Redesigning an antibody against a bacterial HTH merR-type domain-containing protein

Target, an HTH merR-type domain-containing protein: MDQNNKKRLKLEDLPDLLTVREVSELLRVSPLTIKRWGKRGKLPAIRINSRGDRRYKKEAVLWLLGMQSKEE

Starting antibody Fv, with heavy (HC) and light (LC) chains each numbered sequentially: VH: QVQLVQSGAEVKKPGASVKVSCKGSGYTFKKSTIHWVRQAPGQRLEWIGEILLGLGLKKYNQKFKGRVTLTVDISASTAYMELSSLRSEDTAVYYCARRYSGGGFGMSIWGQGTLVTVSS VL: DVVMTQSPLSLPVTPGEPASISCRSSQSVVLLGGITNLNWYLQKPGQSPQLLIYGVSNRFSGVPDRFSGSGSGTDFTLKISRVEAEDVGVYYCMQHRLFSATFGQGTKVEIK

Predicted complex (target, then binder):
């Protein structure tokens, strides 16, 4: 069913905005590193509330993986 | 059909800048990633950087940090690469290429190349 | 920085015979949940490069079955099962990590 194998790359199920934890799990990179990439402009974060919670666009995350929106 | 058409050849003096254009057609341009790659005479291909057009996100080869700027004009379906402080070793054919969305950073569609000659 | 080393740099071949090109990286290029961004390009004389193989072993659309890619970790191979005259040119492997990319030196394949 959902568990597939390998995959666990569940790209088609991802929401348009991902949390730091979701990005961390997908890229296998620590949350601290992801936040540092955002600070340096490499993977920008969207801050969604006064507490500064971060979200990341799925399109940008896929781009880092070498996977991006379909061309056709 | 998808195509990338680049601007014409340029002759520049050392210290000048050059801006090469790459116009896409046959596809929704803003959903693309455009890479820039150069090849000096007789040398290997060298990756310069890439831009994710819809979001304006960029990656640069550190060799060119500070001298290369990648931009896009979405309404004109055109990406640009500007290289400043030109030196003779920047003489090369400059290519734009579009990334294949099926996986990896494969560049599936290439422009025809733009010869930039830097001579004193 | 990751250095990509191809072998051989020059490969004269007889049409109809197999050819094999090696590409070795100075560091593992396996990224991101097992994704390996290792691609192969062909640049025919006087032309722009063209994509042959992406992600180690996937043939790009329209690439003939005689081309195949394999490898893992730091060692990768492009094979041409039966070389044809139109296969002459310079072959490049390329790796792309999250923020940088490197081409190998190229392997010139020509008919002897």
């Amino acid at each position: 069913m959902d568990q597939n194998n390998k995959k666990r790359l569940k790209l088609e199920d991802l929401p348009d905005l991902l949390t730091v934890r979701e990005v961390s799990e997908l890229l296998r990179v620590s949350p601290l590193t992801i936040k540092r990439w955002g600070k340096r402009g490499k993977l920008p974060a969207i801050r969604i509330n006064s507490r500064g919670d971060r979200r990341y666009k799925k399109e940008a995350v896929l781009w880092l993986l070498g996977m991006q929106s379909k061309e056709e | 059909q998808v195509q990338l058409v680049q601007s014409g050849a340029e002759v520049k003096k050392p210290g000048a800048s050059v801006k090469v254009s790459c116009k896409g057609s046959g596809y929704t341009f803003k959903k693309s990633t455009i890479h820039w790659v150069r090849q000096a005479p007789g040398q290997r291909l060298e990756w310069i950087g890439e831009i994710l057009l819809g979001l304006g996100l960029k990656k640069y080869n550190q060799k060119f940090k500070g001298r290369v700027t990648l931009t896009v004009d979405i309404s004109a379906s055109t990406a640009y690469m500007e290289l400043s402080s030109l030196r003779s070793e920047d003489t090369a054919v400059y290519y734009c290429a579009r990334r294949y969305s099926g996986g990896g950073f494969g560049m599936s569609i290439w422009g025809q190349g733009t010869l930039v000659t830097v001579s004193s | 920085d990751v250095v990509m080393t191809q072998s051989p740099l020059s490969l004269p071949v007889t049409p109809g015979e197999p050819a094999s090109i090696s590409c070795r990286s100075s560091q593992s290029v396996v990224l991101l949940g097992g994704i390996t961004n290792l691609n192969w390009y062909l640049q025919k004389p006087g032309q722009s490069p063209q994509l042959l193989i992406y992600g180690v072993s996937n043939r790009f659309s329209g690439v003939p079955d005689r081309f195949s890619g394999s490898g893992s970790g730091t060692d990768f191979t492009l094979k041409i099962s039966r070389v044809e005259a139109e296969d002459v040119g310079v072959y490049y492997c390329m790796q792309h990590r999250l923020f940088s990319a490197t081409f190998g030196q190229g392997t010139k394949v020509e008919i002897k």

Every structure and outcome here is a computed prediction; none comes from a measurement.

1. Problem: Should I expect HC E50W+K59V to leave binding intact, or change it? Solution: Change it, much for the worse, the prediction says. In CDR-H2, HC E50 hydrogen-bonds to target W63, while HC K59 rests against target W63 and L64. The variant cannot be placed reliably, so disruption around that tryptophan is only a guess. The starting design remains the running best.

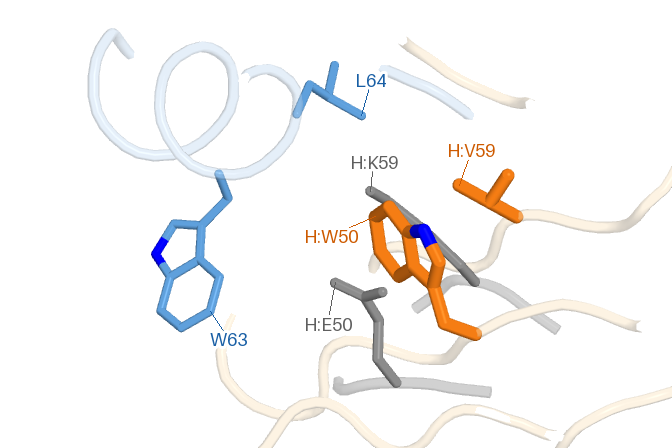
HC E50W+K59V beside target W63 and L64, with old side chains gray, new ones orange and target residues blue. In every panel, a dashed line is a polar contact in that particular model; the text follows the consensus of the predictions, so the two can differ.

2. Problem: Is it true that HC Y27R+L57W would leave binding unaffected? Solution: No, predicted binding drops sharply. HC Y27 in CDR-H1 originally touches target E72, and HC L57 in CDR-H2 fits against target P44, A60 and W63. Tryptophan may be too bulky for that hydrophobic patch, but the variant's pose is too uncertain to tell.

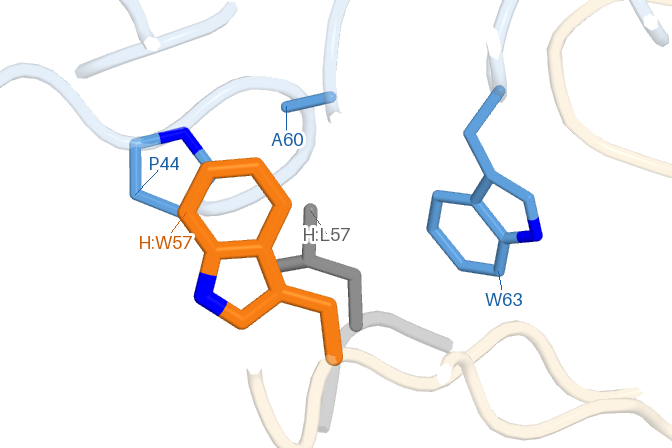
HC L57W beside target P44, A60 and W63.

3. Problem: After HC L57W+G103D, does the binder attach better? Solution: No, it is predicted to attach less well. HC G103 in CDR-H3 has no stable target contact to lose, and again no dependable pose emerges. Suspicion falls on the shared HC L57W, though it is not tested alone.

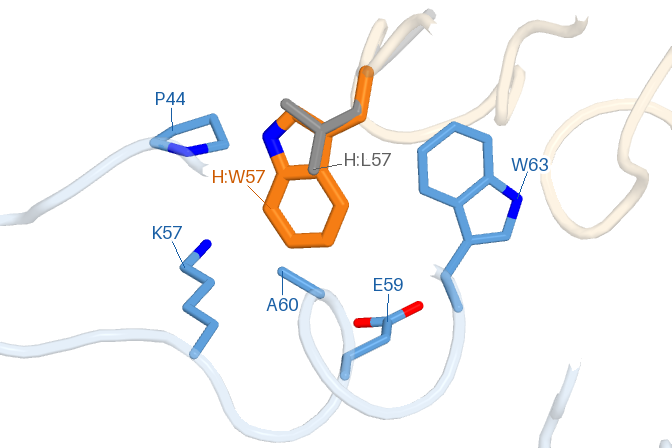
HC L57W amid target P44, K57, E59, A60 and W63.

4. Problem: Should I expect HC T33V+L55V to preserve binding, or change it? Solution: Expect a change for the worse. In CDR-H1, HC V33 keeps threonine's contact with target W63 and adds Q68. In CDR-H2, HC L55 spans target K57, E59 and A60, whereas valine reaches only E59, so the shorter side chain may be the cost.

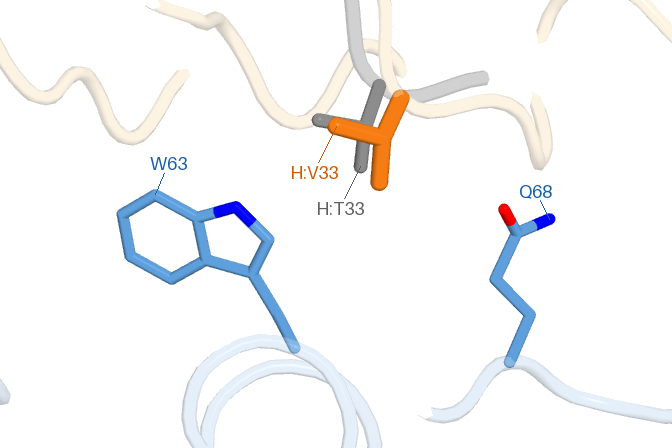
HC T33V beside target W63 and Q68.

5. Problem: Is it true that HC K58T + LC L32Y would leave binding unaffected? Solution: No, predicted binding rises. In CDR-L1, LC L32 touches target L27. Tyrosine instead lies against target L9, E25 and L26, hydrogen-bonding to E25 and the L9 backbone. LC L98 also gains a backbone hydrogen bond with target L64. A ring with a polar tip plausibly suits this mixed surface, while HC position 58 only grazes target W63 either way. Both substitutions enter the running best.

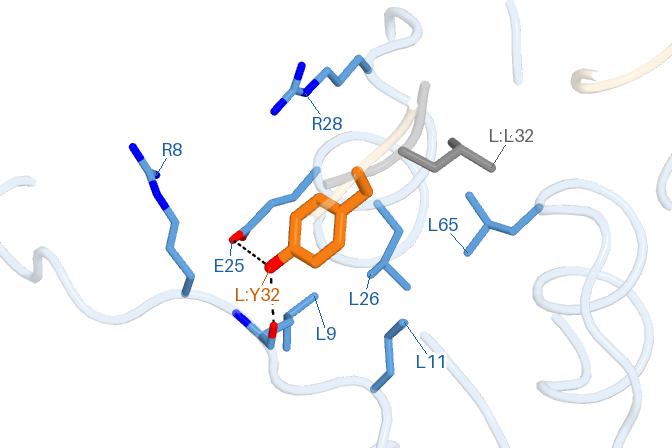
LC L32Y near target L9, E25 and L26, with the old binder overlaid on the new pose.

6. Problem: After HC S101K + LC A101T, does the binder attach better? Solution: Yes, it is predicted to. In CDR-H3, HC S101 rests on target E71, while lysine merely brushes Q68 and E72. LC position 101 in CDR-L3 makes no lasting contact before or after, and HC T28, T33 and L52 lose some packing. The contacts do not explain the gain, but both substitutions carry forward.

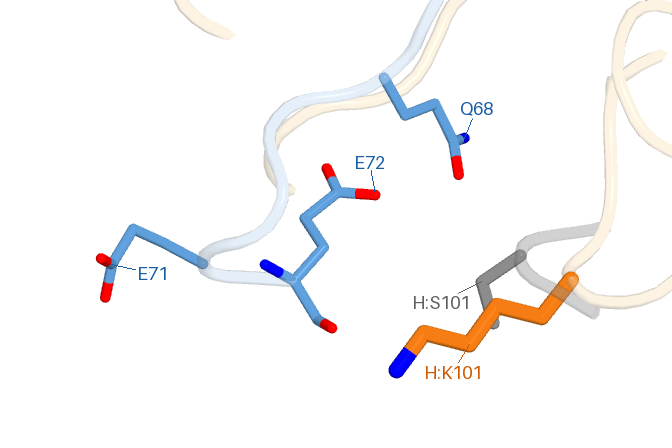
HC S101K beside target Q68, E71 and E72.

7. Problem: Should I expect HC E50M+R99L to leave binding intact, or change it? Solution: Expect it to become far worse. HC M50 still touches target W63 but lacks glutamate's hydrogen bond. In CDR-H3, HC R99 hydrogen-bonds to the backbone of target G66 and M67, whereas leucine only skims Q68. LC Y32 and L98 lose hydrogen bonds too. Removing polar groups at both HC positions together probably costs more than the nonpolar replacements return.

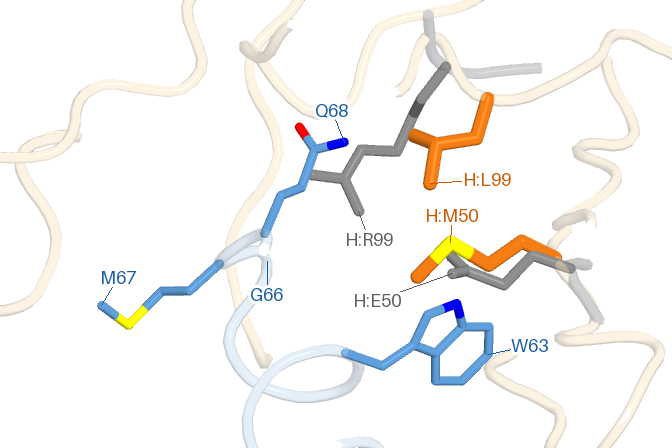
HC E50M+R99L beside target W63, G66, M67 and Q68.

8. Problem: Is it true that HC E50D+F105L would leave binding unaffected? Solution: Yes, predicted binding is essentially unaffected. HC D50 preserves the hydrogen bond to target W63, and HC L105 in CDR-H3 covers target G66 and M67 as phenylalanine does. Similar chemistry seems to do the same job, and the running best stays.

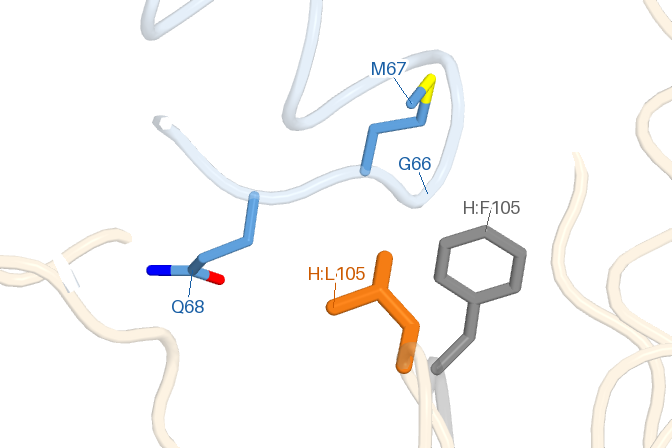
HC F105L beside target G66, M67 and Q68.

9. Problem: After HC F105G + LC I35L, does the binder attach better? Solution: Yes, modelled attachment improves. HC G105 trades packing against target G66 and M67 for a backbone-to-backbone hydrogen bond with G66. In CDR-L1, LC L35 keeps isoleucine's contact with target M67 and adds L65. HC K31 gains a salt bridge to target E71 and HC T33 a hydrogen bond to target W63, although HC R99 loses its bonds to target G66 and M67. Removing the ring may let the loops settle more snugly. Both substitutions join the running best.

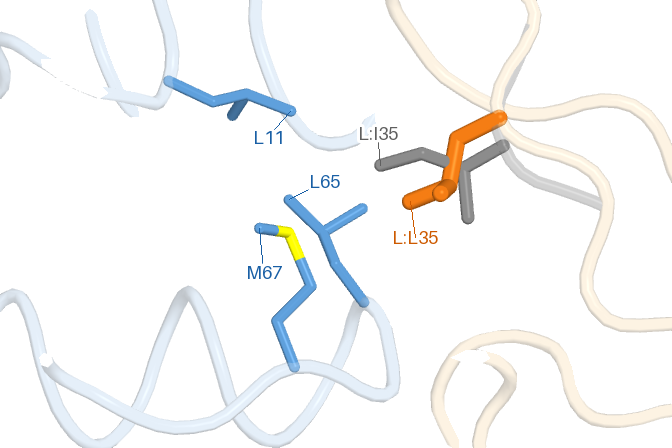
LC I35L beside target L11, L65 and M67.

10. Problem: Should I expect HC L52W + LC G33D to preserve binding, or change it? Solution: The predicted change is for the worse. In CDR-H2, HC W52 extends leucine's contact with target W63 to E59 and A60. In CDR-L1, LC D33 forms a salt bridge with target R8, which glycine hardly reaches. However, LC Y32 lets go of target E25 and HC K31 loses its salt bridge, which may outweigh the local gains.

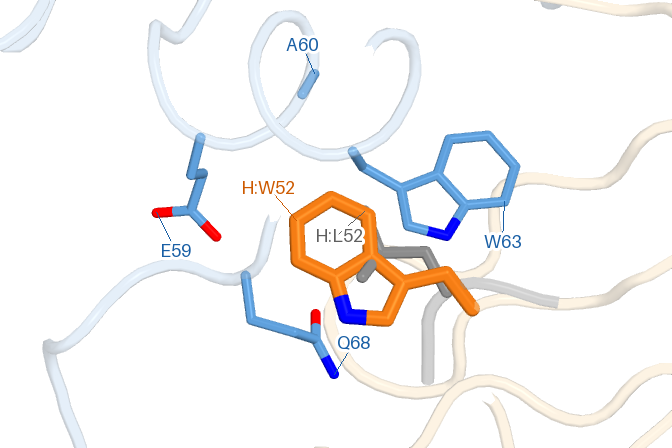
HC L52W beside target E59, A60, W63 and Q68.

11. Problem: Is it true that HC L52H + LC F99L would leave binding unaffected? Solution: Yes, the prediction is about the same. HC H52 keeps target W63 and adds a hydrogen bond to E59. In CDR-L3, LC L99 retains phenylalanine's contacts with target W37 and K42 but not L64, and the HC K31 salt bridge disappears. Gains and losses appear to cancel, and neither substitution is kept.

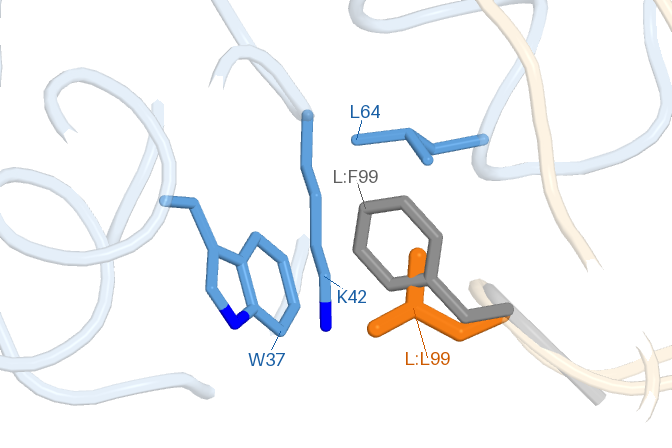
LC F99L beside target W37, K42 and L64.

12. Problem: After HC L52D + LC L98Y, does the binder attach better? Solution: No, it is expected to attach less well. In CDR-L3, LC Y98 keeps leucine's contacts with target L27 and L64, adds V29 and W37, and hydrogen-bonds to the L27 backbone. HC D52 still touches target W63, but its charge may sit poorly near target E59. HC K31 also loses hold of target E71.

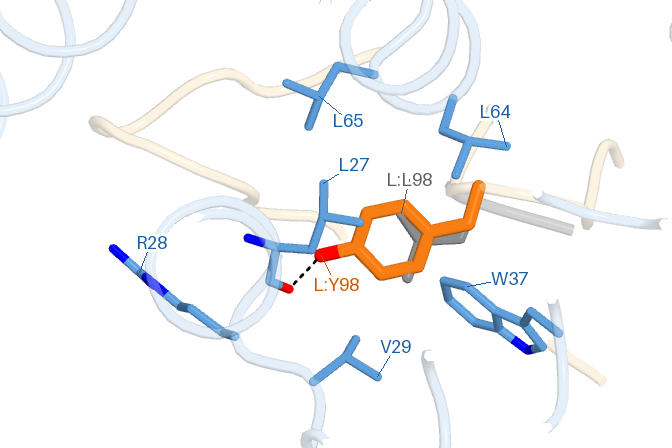
LC L98Y amid target L27, V29, W37 and L64.

13. Problem: Should I expect HC L55W + LC G33W to leave binding intact, or change it? Solution: Expect it to weaken. HC W55 gains a hydrogen bond to target E59 but gives up A60. LC W33 leans on target K7, where glycine only grazes R8 and R28. The added bulk may shift the binder, since the HC K31 salt bridge and the LC Y32 hydrogen bond to target E25 both vanish.

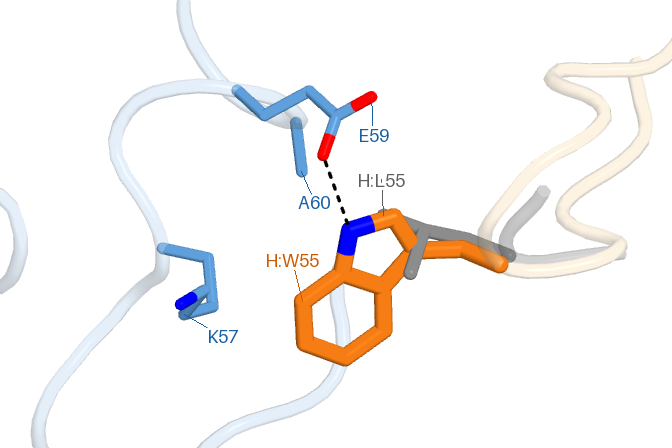
HC L55W beside target K57, E59 and A60.

14. Problem: Is it true that LC L35I+L98Y would leave binding unaffected? Solution: No, computed binding drops. Returning LC position 35 to isoleucine reduces its packing against target L65 and M67 to a faint touch on L65. LC Y98 again reaches target V29 and W37, but now lacks the backbone hydrogen bond with L64. Both variants carrying this tyrosine fare worse, though neither isolates it.

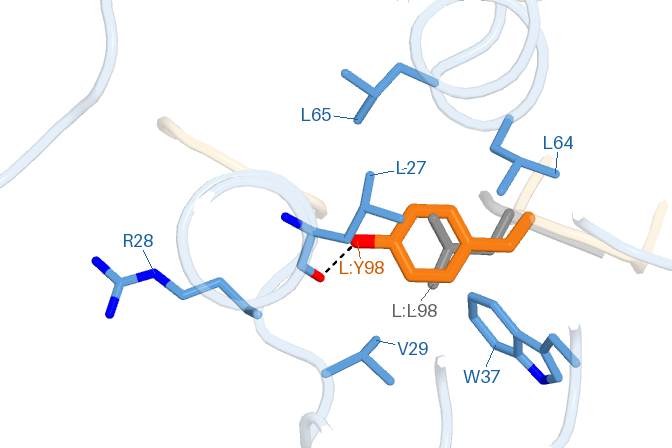
LC L98Y near target L27, V29, W37, L64 and L65.

15. Problem: After LC Y32R+L98P, does the binder attach better? Solution: No, predicted attachment is weaker. LC R32 touches target L26 and R28 and bonds to the E25 backbone, but abandons tyrosine's contacts with L9 and L11. LC P98 loses target L27 and the backbone hydrogen bond with L64, perhaps because proline constrains the loop and has no amide hydrogen. Either substitution could be responsible.

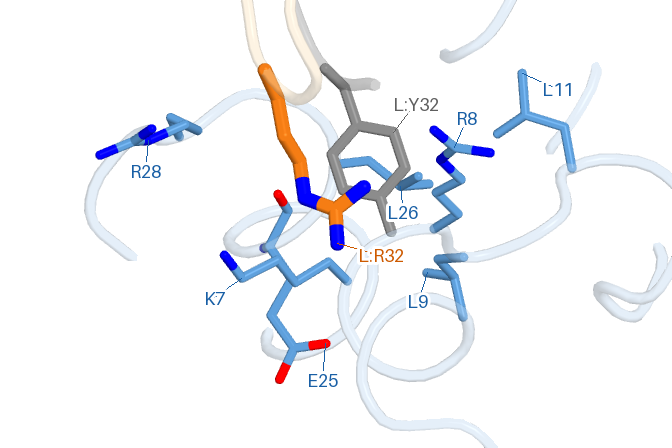
LC Y32R amid target L9, L11, E25, L26 and R28.

The overall best is variant 9, which carries HC K58T+S101K+F105G and LC L32Y+I35L+A101T and is predicted to bind far better than the start.

Final design: VH: QVQLVQSGAEVKKPGASVKVSCKGSGYTFKKSTIHWVRQAPGQRLEWIGEILLGLGLTKYNQKFKGRVTLTVDISASTAYMELSSLRSEDTAVYYCARRYKGGGGGMSIWGQGTLVTVSS VL: DVVMTQSPLSLPVTPGEPASISCRSSQSVVLYGGLTNLNWYLQKPGQSPQLLIYGVSNRFSGVPDRFSGSGSGTDFTLKISRVEAEDVGVYYCMQHRLFSTTFGQGTKVEIK

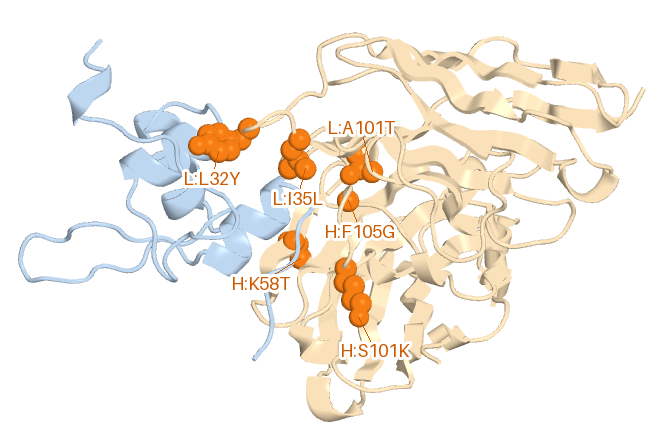
The final complex, with the target pale blue, the binder pale orange and side chains that differ from the start as orange spheres.

What does this target want? The predictions favor a binder that surrounds target W63, using HC T33, E50, L52, L57 and K59, and hydrogen-bonds to the target backbone from W63 to G66, using HC R99 and G105 and LC N37, H96 and L98. Around that core they favor leucines at HC 55 and 57 and LC 35 and 98, and phenylalanine or leucine at LC 99 against target W37. They also favor tyrosine at LC 32, which both packs and hydrogen-bonds at target L9 and E25, and a pose that lets HC K31 pair with target E71.

Because substitutions come in pairs, lessons about single positions are inferences. Still, the predictions argue against losing the acid at HC 50 together with the arginine at HC 99, shortening HC 55, or placing tryptophan at HC 52, 55 or 57 or LC 33. Tyrosine and proline at LC 98 also appear only in variants predicted to be weaker. A larger side chain often gains local contacts while bonds elsewhere disappear, so judge each substitution by the whole interface.